# Substitutions in a nanobody against an ASCH domain-containing protein

The target was an ASCH domain-containing protein from Bacillaceae.

Target sequence: MEHTMRLNETPFYSMKSGRKKVEVRLNDEKRRRVKVGDTITFTKIPEGNETLTVEVISLKQYSSFKEMYENIPASDFDAVGSSIGEMVEQTYQIYSPEKEKEWGTLAIIIRLMDGKSHKY

Starting nanobody, numbered sequentially along the chain: EVQLVESGGGLVQPGGSLRLSCAASGFTLSRRSMAWYRQAPGKGRELVAGIYTDGSTNYADSVKGRFTISRDNAKNTLYLQMNSLRPEDTAVYYCAADRFRFSSSDEPYRYWGQGTLVTVSS

Co-folded model of the target and the binder:
């Protein structure tokens, strides 16, 4: 199955370069439809002028972002040099602790499809 | 607390130059994509220039060759050098930074400055 998602510019370029191997999301209803072997096409935001397609190679659920960051190397997020506390604090500015509790979290382990992006 | 503070706006004649500054506090700008946006009265906010973590840049067609984005990592400051200014460049200019380095959502999450007014008129 093919999914579409949006990705902010900094993590988009990190993923395009191969540094970011794991995407971090709430395990909300849209994300719960993602299965191993599916593809995701990310649109770079806010411009919307570039896309990147990846294959989902693994999915890992955690009850909290803290637990996720304790169990996946910082390098896979392109976050070497950040403490777990810093990573959690930053993530809570996107996803509130209330939403974390409501939905749980999802680590999406990806592989670039040919390492290319598509510009419009 | 994270802040982006723009300065350097003002009134300038057509053909003139201005240099905008955006001082960042509460985070390190060198690890994030940064951009300048502008909004003219009655218009939507539009991208003017972006600078990415690898140092590459992007410009709106309307400003290519006239504007230059740069940053000084030691001063934690983003710049926009604006040359050959035209009345069409009149707008409030905003500094923006990606809020997140490694995590994202389906929504654009950016830190935004308060804006600095540039008026180009004779």
């Amino acid at each position: 199955m093919e999914h579409t998602m949006r990705l902010n510019e900094t993590p988009f370029y990190s993923m395009k370069s191969g540094r970011k191997k794991v995407e971090v999301r709430l395990n909300d209803e849209k994300r719960r439809r993602v299965k191993v072997g599916d593809t995701i096409t990310f649109t770079k935001i806010p411009e919307g002028n570039e896309t990147l397609t990846v294959e989902v190679i693994s999915l890992k659920q955690y009850s909290s972002f803290k637990e996720m960051y304790e169990n996946i190397p910082a390098s896979d997020f392109d976050a070497v040099g950040s403490s777990i506390g810093e990573m959690v604090e930053q993530t809570y500015q996107i996803y509130s602790p209330e939403k974390e509790k409501e939905w749980g979290t999802l680590a999406i382990i990806i592989r670039l499809m040919d390492g290319k992006s598509h510009k419009y | 607390e994270v802040q982006l503070v723009e300065s350097g706006g003002g009134l300038v004649q057509p053909g003139g130059s201005l240099r905008l500054s955006c001082a960042a506090s509460g985070f390190t700008l060198s690890r994030r994509s940064m951009a300048w946006y502008r909004q003219a009265p009655g218009k939507g906010r539009e991208l003017v220039a972006g600078i990415y973590t690898d140092g590459s840049t992007n410009y709106a067609d309307s400003v290519k060759g006239r504007f230059t984005i740069s940053r000084d990592n030691a001063k934690n400051t983003l710049y926009l050098q604006m040359n050959s200014l035209r009345p069409e460049d009149t707008a409030v200019y905003y500094c923006a930074a990606d809020r997140f380095r490694f995590s994202s959502s389906d929504e654009p999450y950016r830190y935004w400055g308060q804006g600095t007014l540039v008026t180009v008129s004779s």

Every gain, loss and unchanged result described here, like every structure, was computed rather than measured.

## 1. Ser105 to Trp

Changing the binder's Ser105 to Trp, in the CDR3 loop, ranked worse than the starting design. Neither version could be placed reliably on the target, so contacts offered no explanation.

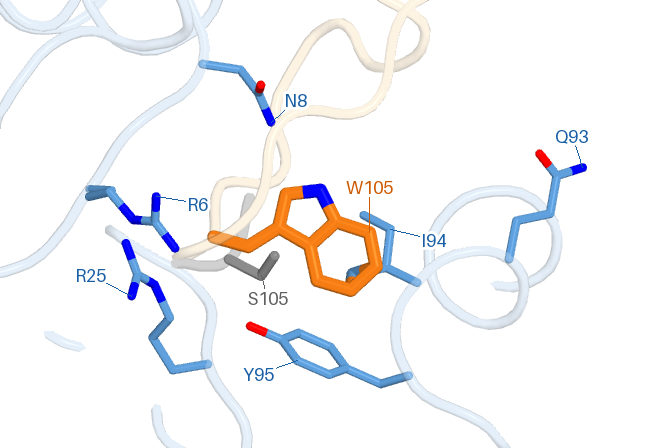
Ser105 to Trp, with the old side chain gray, the new one orange, and target residues including Arg6, Asn8 and Ile94 blue. These views use one predicted model apiece and draw its polar contacts as dashes; the text counts only contacts that most of the models share.

## 2. Asp98 to Glu

Lengthening Asp98 to Glu in CDR3 was computed to be unfavorable. The charge was preserved, but the binding geometry stayed uncertain and the cause could not be traced.

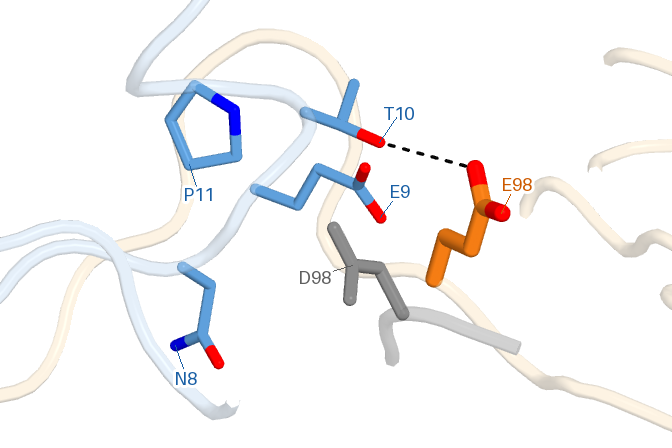
Asp98 to Glu, with target Asn8, Glu9, Thr10 and Pro11.

## 3. Phe102 to Ile

The CDR3 substitution Phe102 to Ile left predicted binding about the same. Neither the aromatic nor the branched side chain gave a trustworthy complex, and the starting design remained the running best.

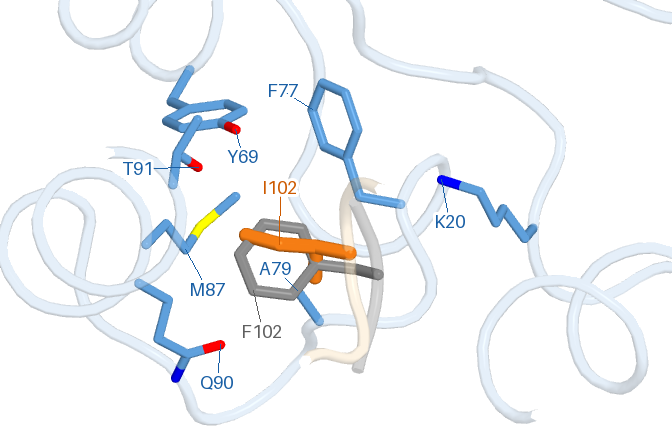
Phe102 to Ile, with target residues including Tyr69, Phe77 and Met87.

## 4. Pro108 to Leu

Pro108 to Leu, also in CDR3, was predicted to improve binding greatly, and this variant became the running best. The nanobody now adopted a credible position, with Leu108 resting against target Ile45 and Pro46. Leucine suited that nonpolar patch, and removing proline's backbone restriction may also have helped the loop to fit.

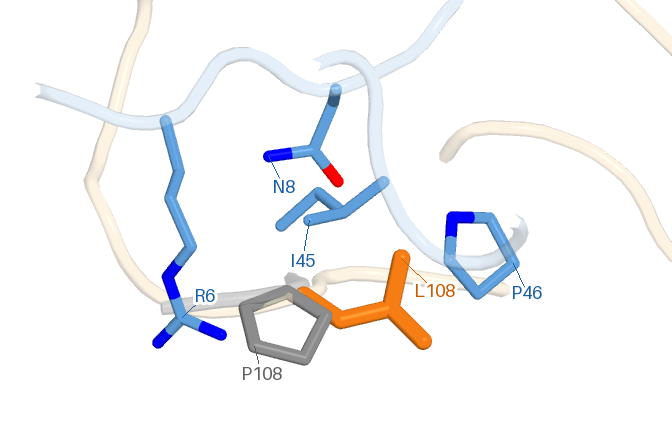
Pro108 to Leu, with target Arg6, Asn8, Ile45 and Pro46.

## 5. Thr53 to Val and Ser103 to Leu

A variant combining Thr53 to Val in CDR2 with Ser103 to Leu in CDR3 ranked far better, and both substitutions were carried forward. Thr53 had grazed target Thr10, Tyr13 and Arg19, while Val53 only brushed Thr10. Ser103 had hydrogen-bonded to target Thr91 and lain against Ile94. Leu103 gave up that bond but nestled among Val24, Gln90, Thr91 and Ile94.

The binder's Ser104 also changed partners, trading hydrogen bonds with target Glu23 and Tyr95 for bonds with Asn8 and contact with Leu7. Better filling of a largely nonpolar site by leucine was a plausible cause of the gain, but neither substitution was tested alone.

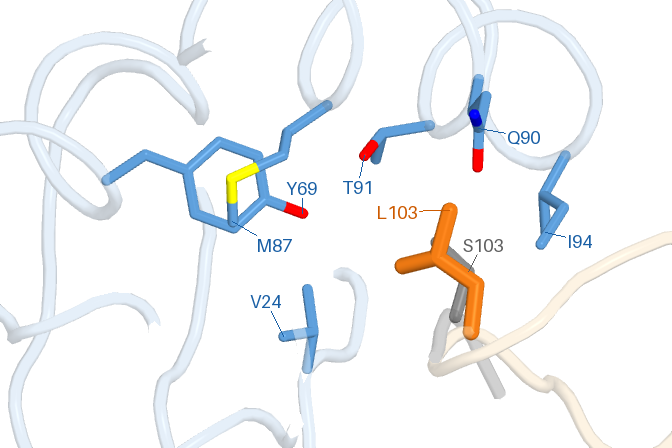
Ser103 to Leu, with target residues including Val24, Gln90, Thr91 and Ile94.

## 6. Arg101 to Phe

Predicted binding was stronger with Arg101 to Phe in CDR3, which joined the running best. Arginine had hydrogen-bonded to target Ser82 and to the backbone of Ala79 and Val80. Phenylalanine kept only the packing against Ala79. The contacts did not readily explain the gain, though arginine's bonds may not have repaid the cost of stripping water from its charge.

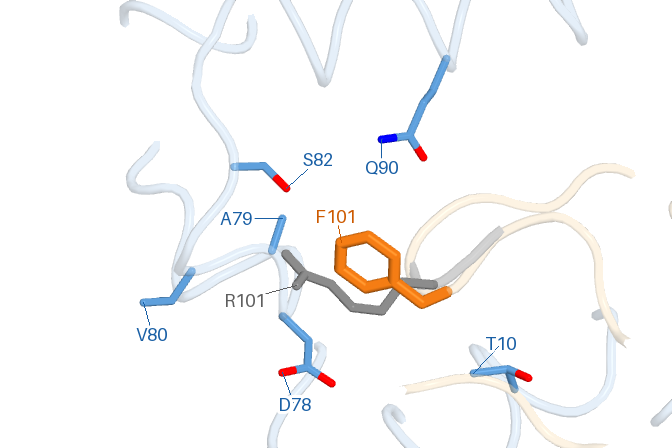
Arg101 to Phe, with target residues including Ala79, Val80 and Ser82.

## 7. Arg31 to Met

Changing the binder's Arg31 to Met, in CDR1, was predicted to impair binding severely. Arginine had donated hydrogen bonds to the backbone of target Asp78 and Val80, whereas methionine merely skimmed Thr10. With no donor in its side chain, methionine probably left this target loop without an anchor.

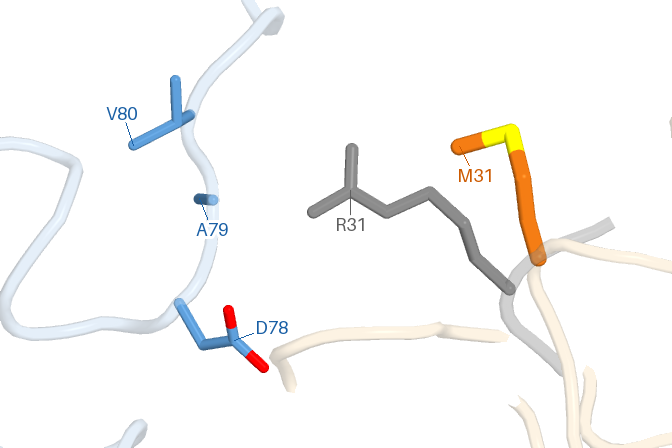
Binder Arg31 to Met, with target Asp78, Ala79 and Val80.

## 8. Ser33 to Thr

With Ser33 to Thr in CDR1, the nanobody was expected to be a weaker binder. Serine had sat against target Glu9 and bonded through its backbone to Thr10. Threonine kept these interactions and added packing and a hydrogen bond with Thr10, but the binder's Tyr52 lost contact with Glu9. The extra methyl group may have disturbed an already close fit.

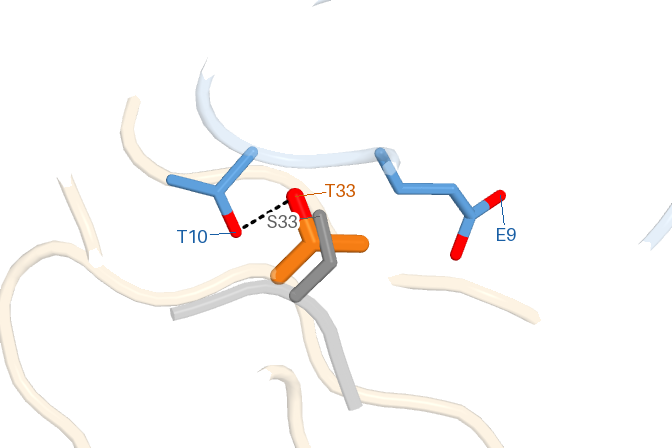
Ser33 to Thr, with target Glu9 and Thr10.

## 9. Glu107 to Val

Glu107 to Val in CDR3 was computed to be roughly neutral and was not kept. Both residues hydrogen-bonded to target Asn8 through their own backbone, which probably made the side chain's identity unimportant.

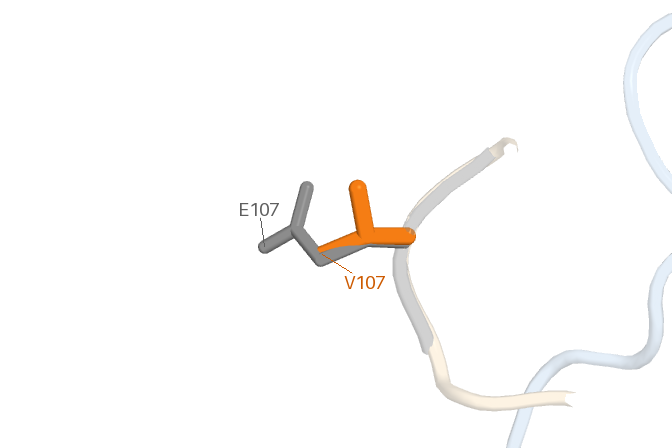
Glu107 to Val, with no target residue near enough to be drawn.

## 10. Ser33 to Ile

The variant carrying Ser33 to Ile ranked worse than the running best. Isoleucine retained serine's interactions and also pressed against target Thr10 and Tyr13. Target Glu9 gained contact with the binder's Asp98 but again lost it with Tyr52. Threonine and isoleucine both branch next to the backbone, so their shared result suggested that such bulk fitted poorly here, even when it added contacts.

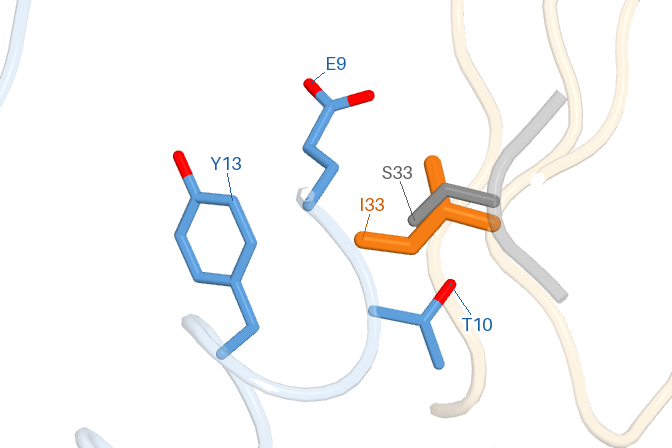
Ser33 to Ile, with target Glu9, Thr10 and Tyr13.

## 11. Ser104 to Phe

Predicted binding was far weaker after changing Ser104 to Phe in CDR3. Serine had fitted against target Leu7 and Pro11 while hydrogen-bonding to the backbone and side chain of Asn8. Phenylalanine instead leaned on Asn8 and bonded through its backbone to Arg25.

Elsewhere, binder Asp106 lost its salt bridge to target Lys30, and binder Arg110 left target Pro46. The ring was probably too large for the site and displaced other parts of the loop.

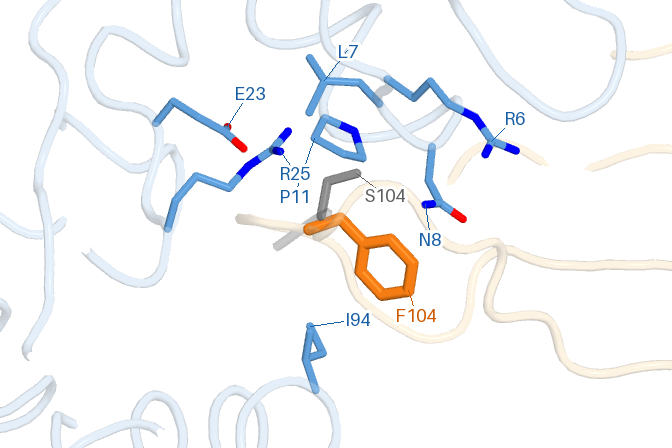
Ser104 to Phe, with target residues including Leu7, Asn8, Pro11 and Arg25.

## 12. Ser33 to Leu and Ser104 to Arg

Together, Ser33 to Leu and Ser104 to Arg were computed to be highly unfavorable. The serines had engaged the target stretch from Leu7 to Pro11, and without them the nanobody had no dependable placement. Crowding would agree with the earlier variants at both positions, but the loss could not be assigned to either substitution.

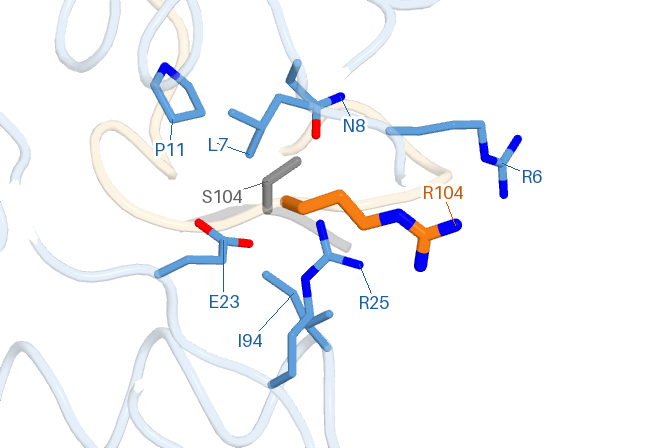
Ser104 to Arg, with target residues including Leu7, Asn8, Glu23 and Arg25.

## 13. Leu103 to Gly

Trimming Leu103 to Gly ranked far worse. Leucine's snug fit against target Val24, Gln90, Thr91 and Ile94 gave way to glancing contact with Pro11, Lys20, Glu23 and Val24. Binder Phe101 gained packing against target Gln90, but binder Tyr37, Phe100 and Ser104 lost theirs against Glu47, Gln93 and Pro11, respectively. This single substitution supported an important role for leucine, since glycine probably left a cavity and loosened the loop.

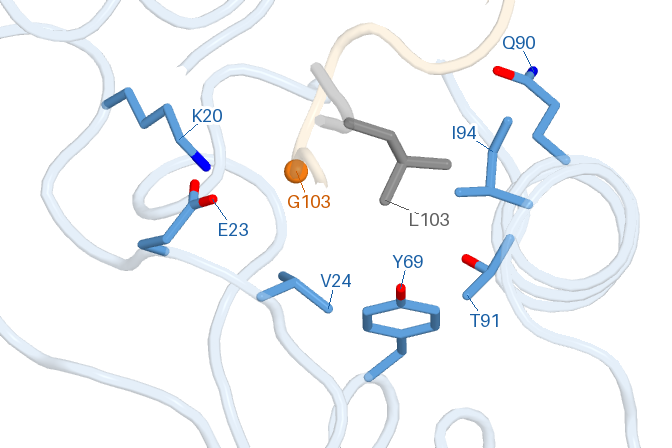
Leu103 to Gly, with target residues including Val24, Gln90, Thr91 and Ile94.

## 14. Glu107 to Gln

Glu107 to Gln made little difference to predicted binding, and the running best stood. The backbone hydrogen bond to target Asn8 survived, although binder Tyr37 no longer lay against target Glu47. As with valine, the negative charge at position 107 appeared dispensable.

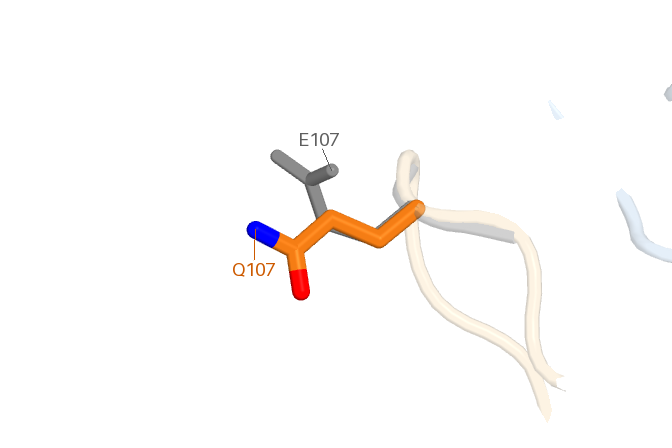
Glu107 to Gln, with no target residue within drawing range.

## 15. Asp106 to Asn

The variant with Asp106 to Asn in CDR3 was expected to be a much weaker binder. Aspartate had formed salt bridges with the target's Arg25, Lys30 and Arg31, besides hydrogen bonds and packing with Arg6. Asparagine made only faint contact with Arg6 and Ile45. Because the two side chains are similar in size, the lost charge was the likeliest cause.

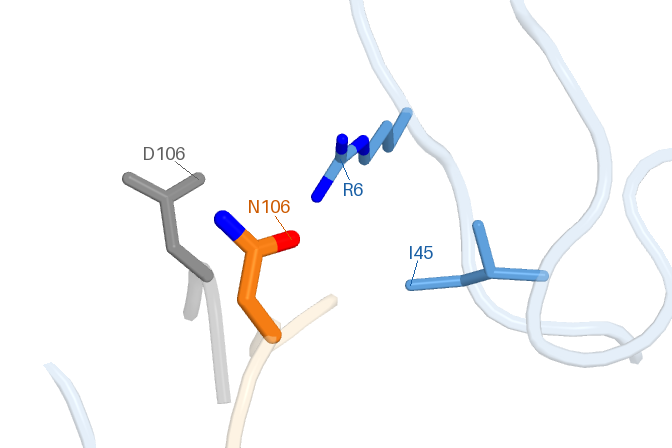
Asp106 to Asn, with the old binder laid onto the new pose beside target Arg6 and Ile45.

## The final design and what this target favors

The overall best was variant 6, which carried Thr53 to Val, Arg101 to Phe, Ser103 to Leu and Pro108 to Leu. It ranked far better than the start, and its interface was predicted with confidence.

Final sequence: EVQLVESGGGLVQPGGSLRLSCAASGFTLSRRSMAWYRQAPGKGRELVAGIYVDGSTNYADSVKGRFTISRDNAKNTLYLQMNSLRPEDTAVYYCAADRFFFLSSDELYRYWGQGTLVTVSS

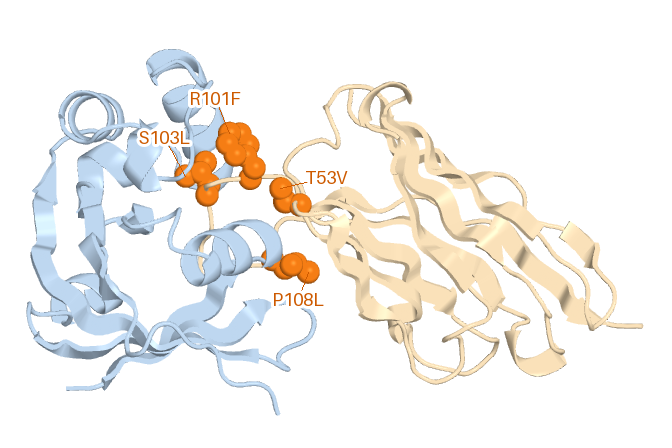
The final complex, with the target pale blue, the binder pale orange, and side chains that differ from the start as orange spheres.

The predictions favored an interface carried mainly by CDR3, with nonpolar side chains at three binder positions: Leu108 against target Ile45 and Pro46, Leu103 against Val24 and Ile94, and Phe101 against Ala79. They also favored specific polar anchors: a negative charge at binder position 106 facing the target's basic cluster, and arginine at binder position 31 bonding to the backbone of target Asp78 and Val80.

Small serines were preferred at binder positions 33 and 104, whereas position 107, which bonded through its backbone, tolerated both replacements tried. The predictions argued against enlarging those serines, removing the side chain at 103, or neutralizing the binder's Asp106 or Arg31.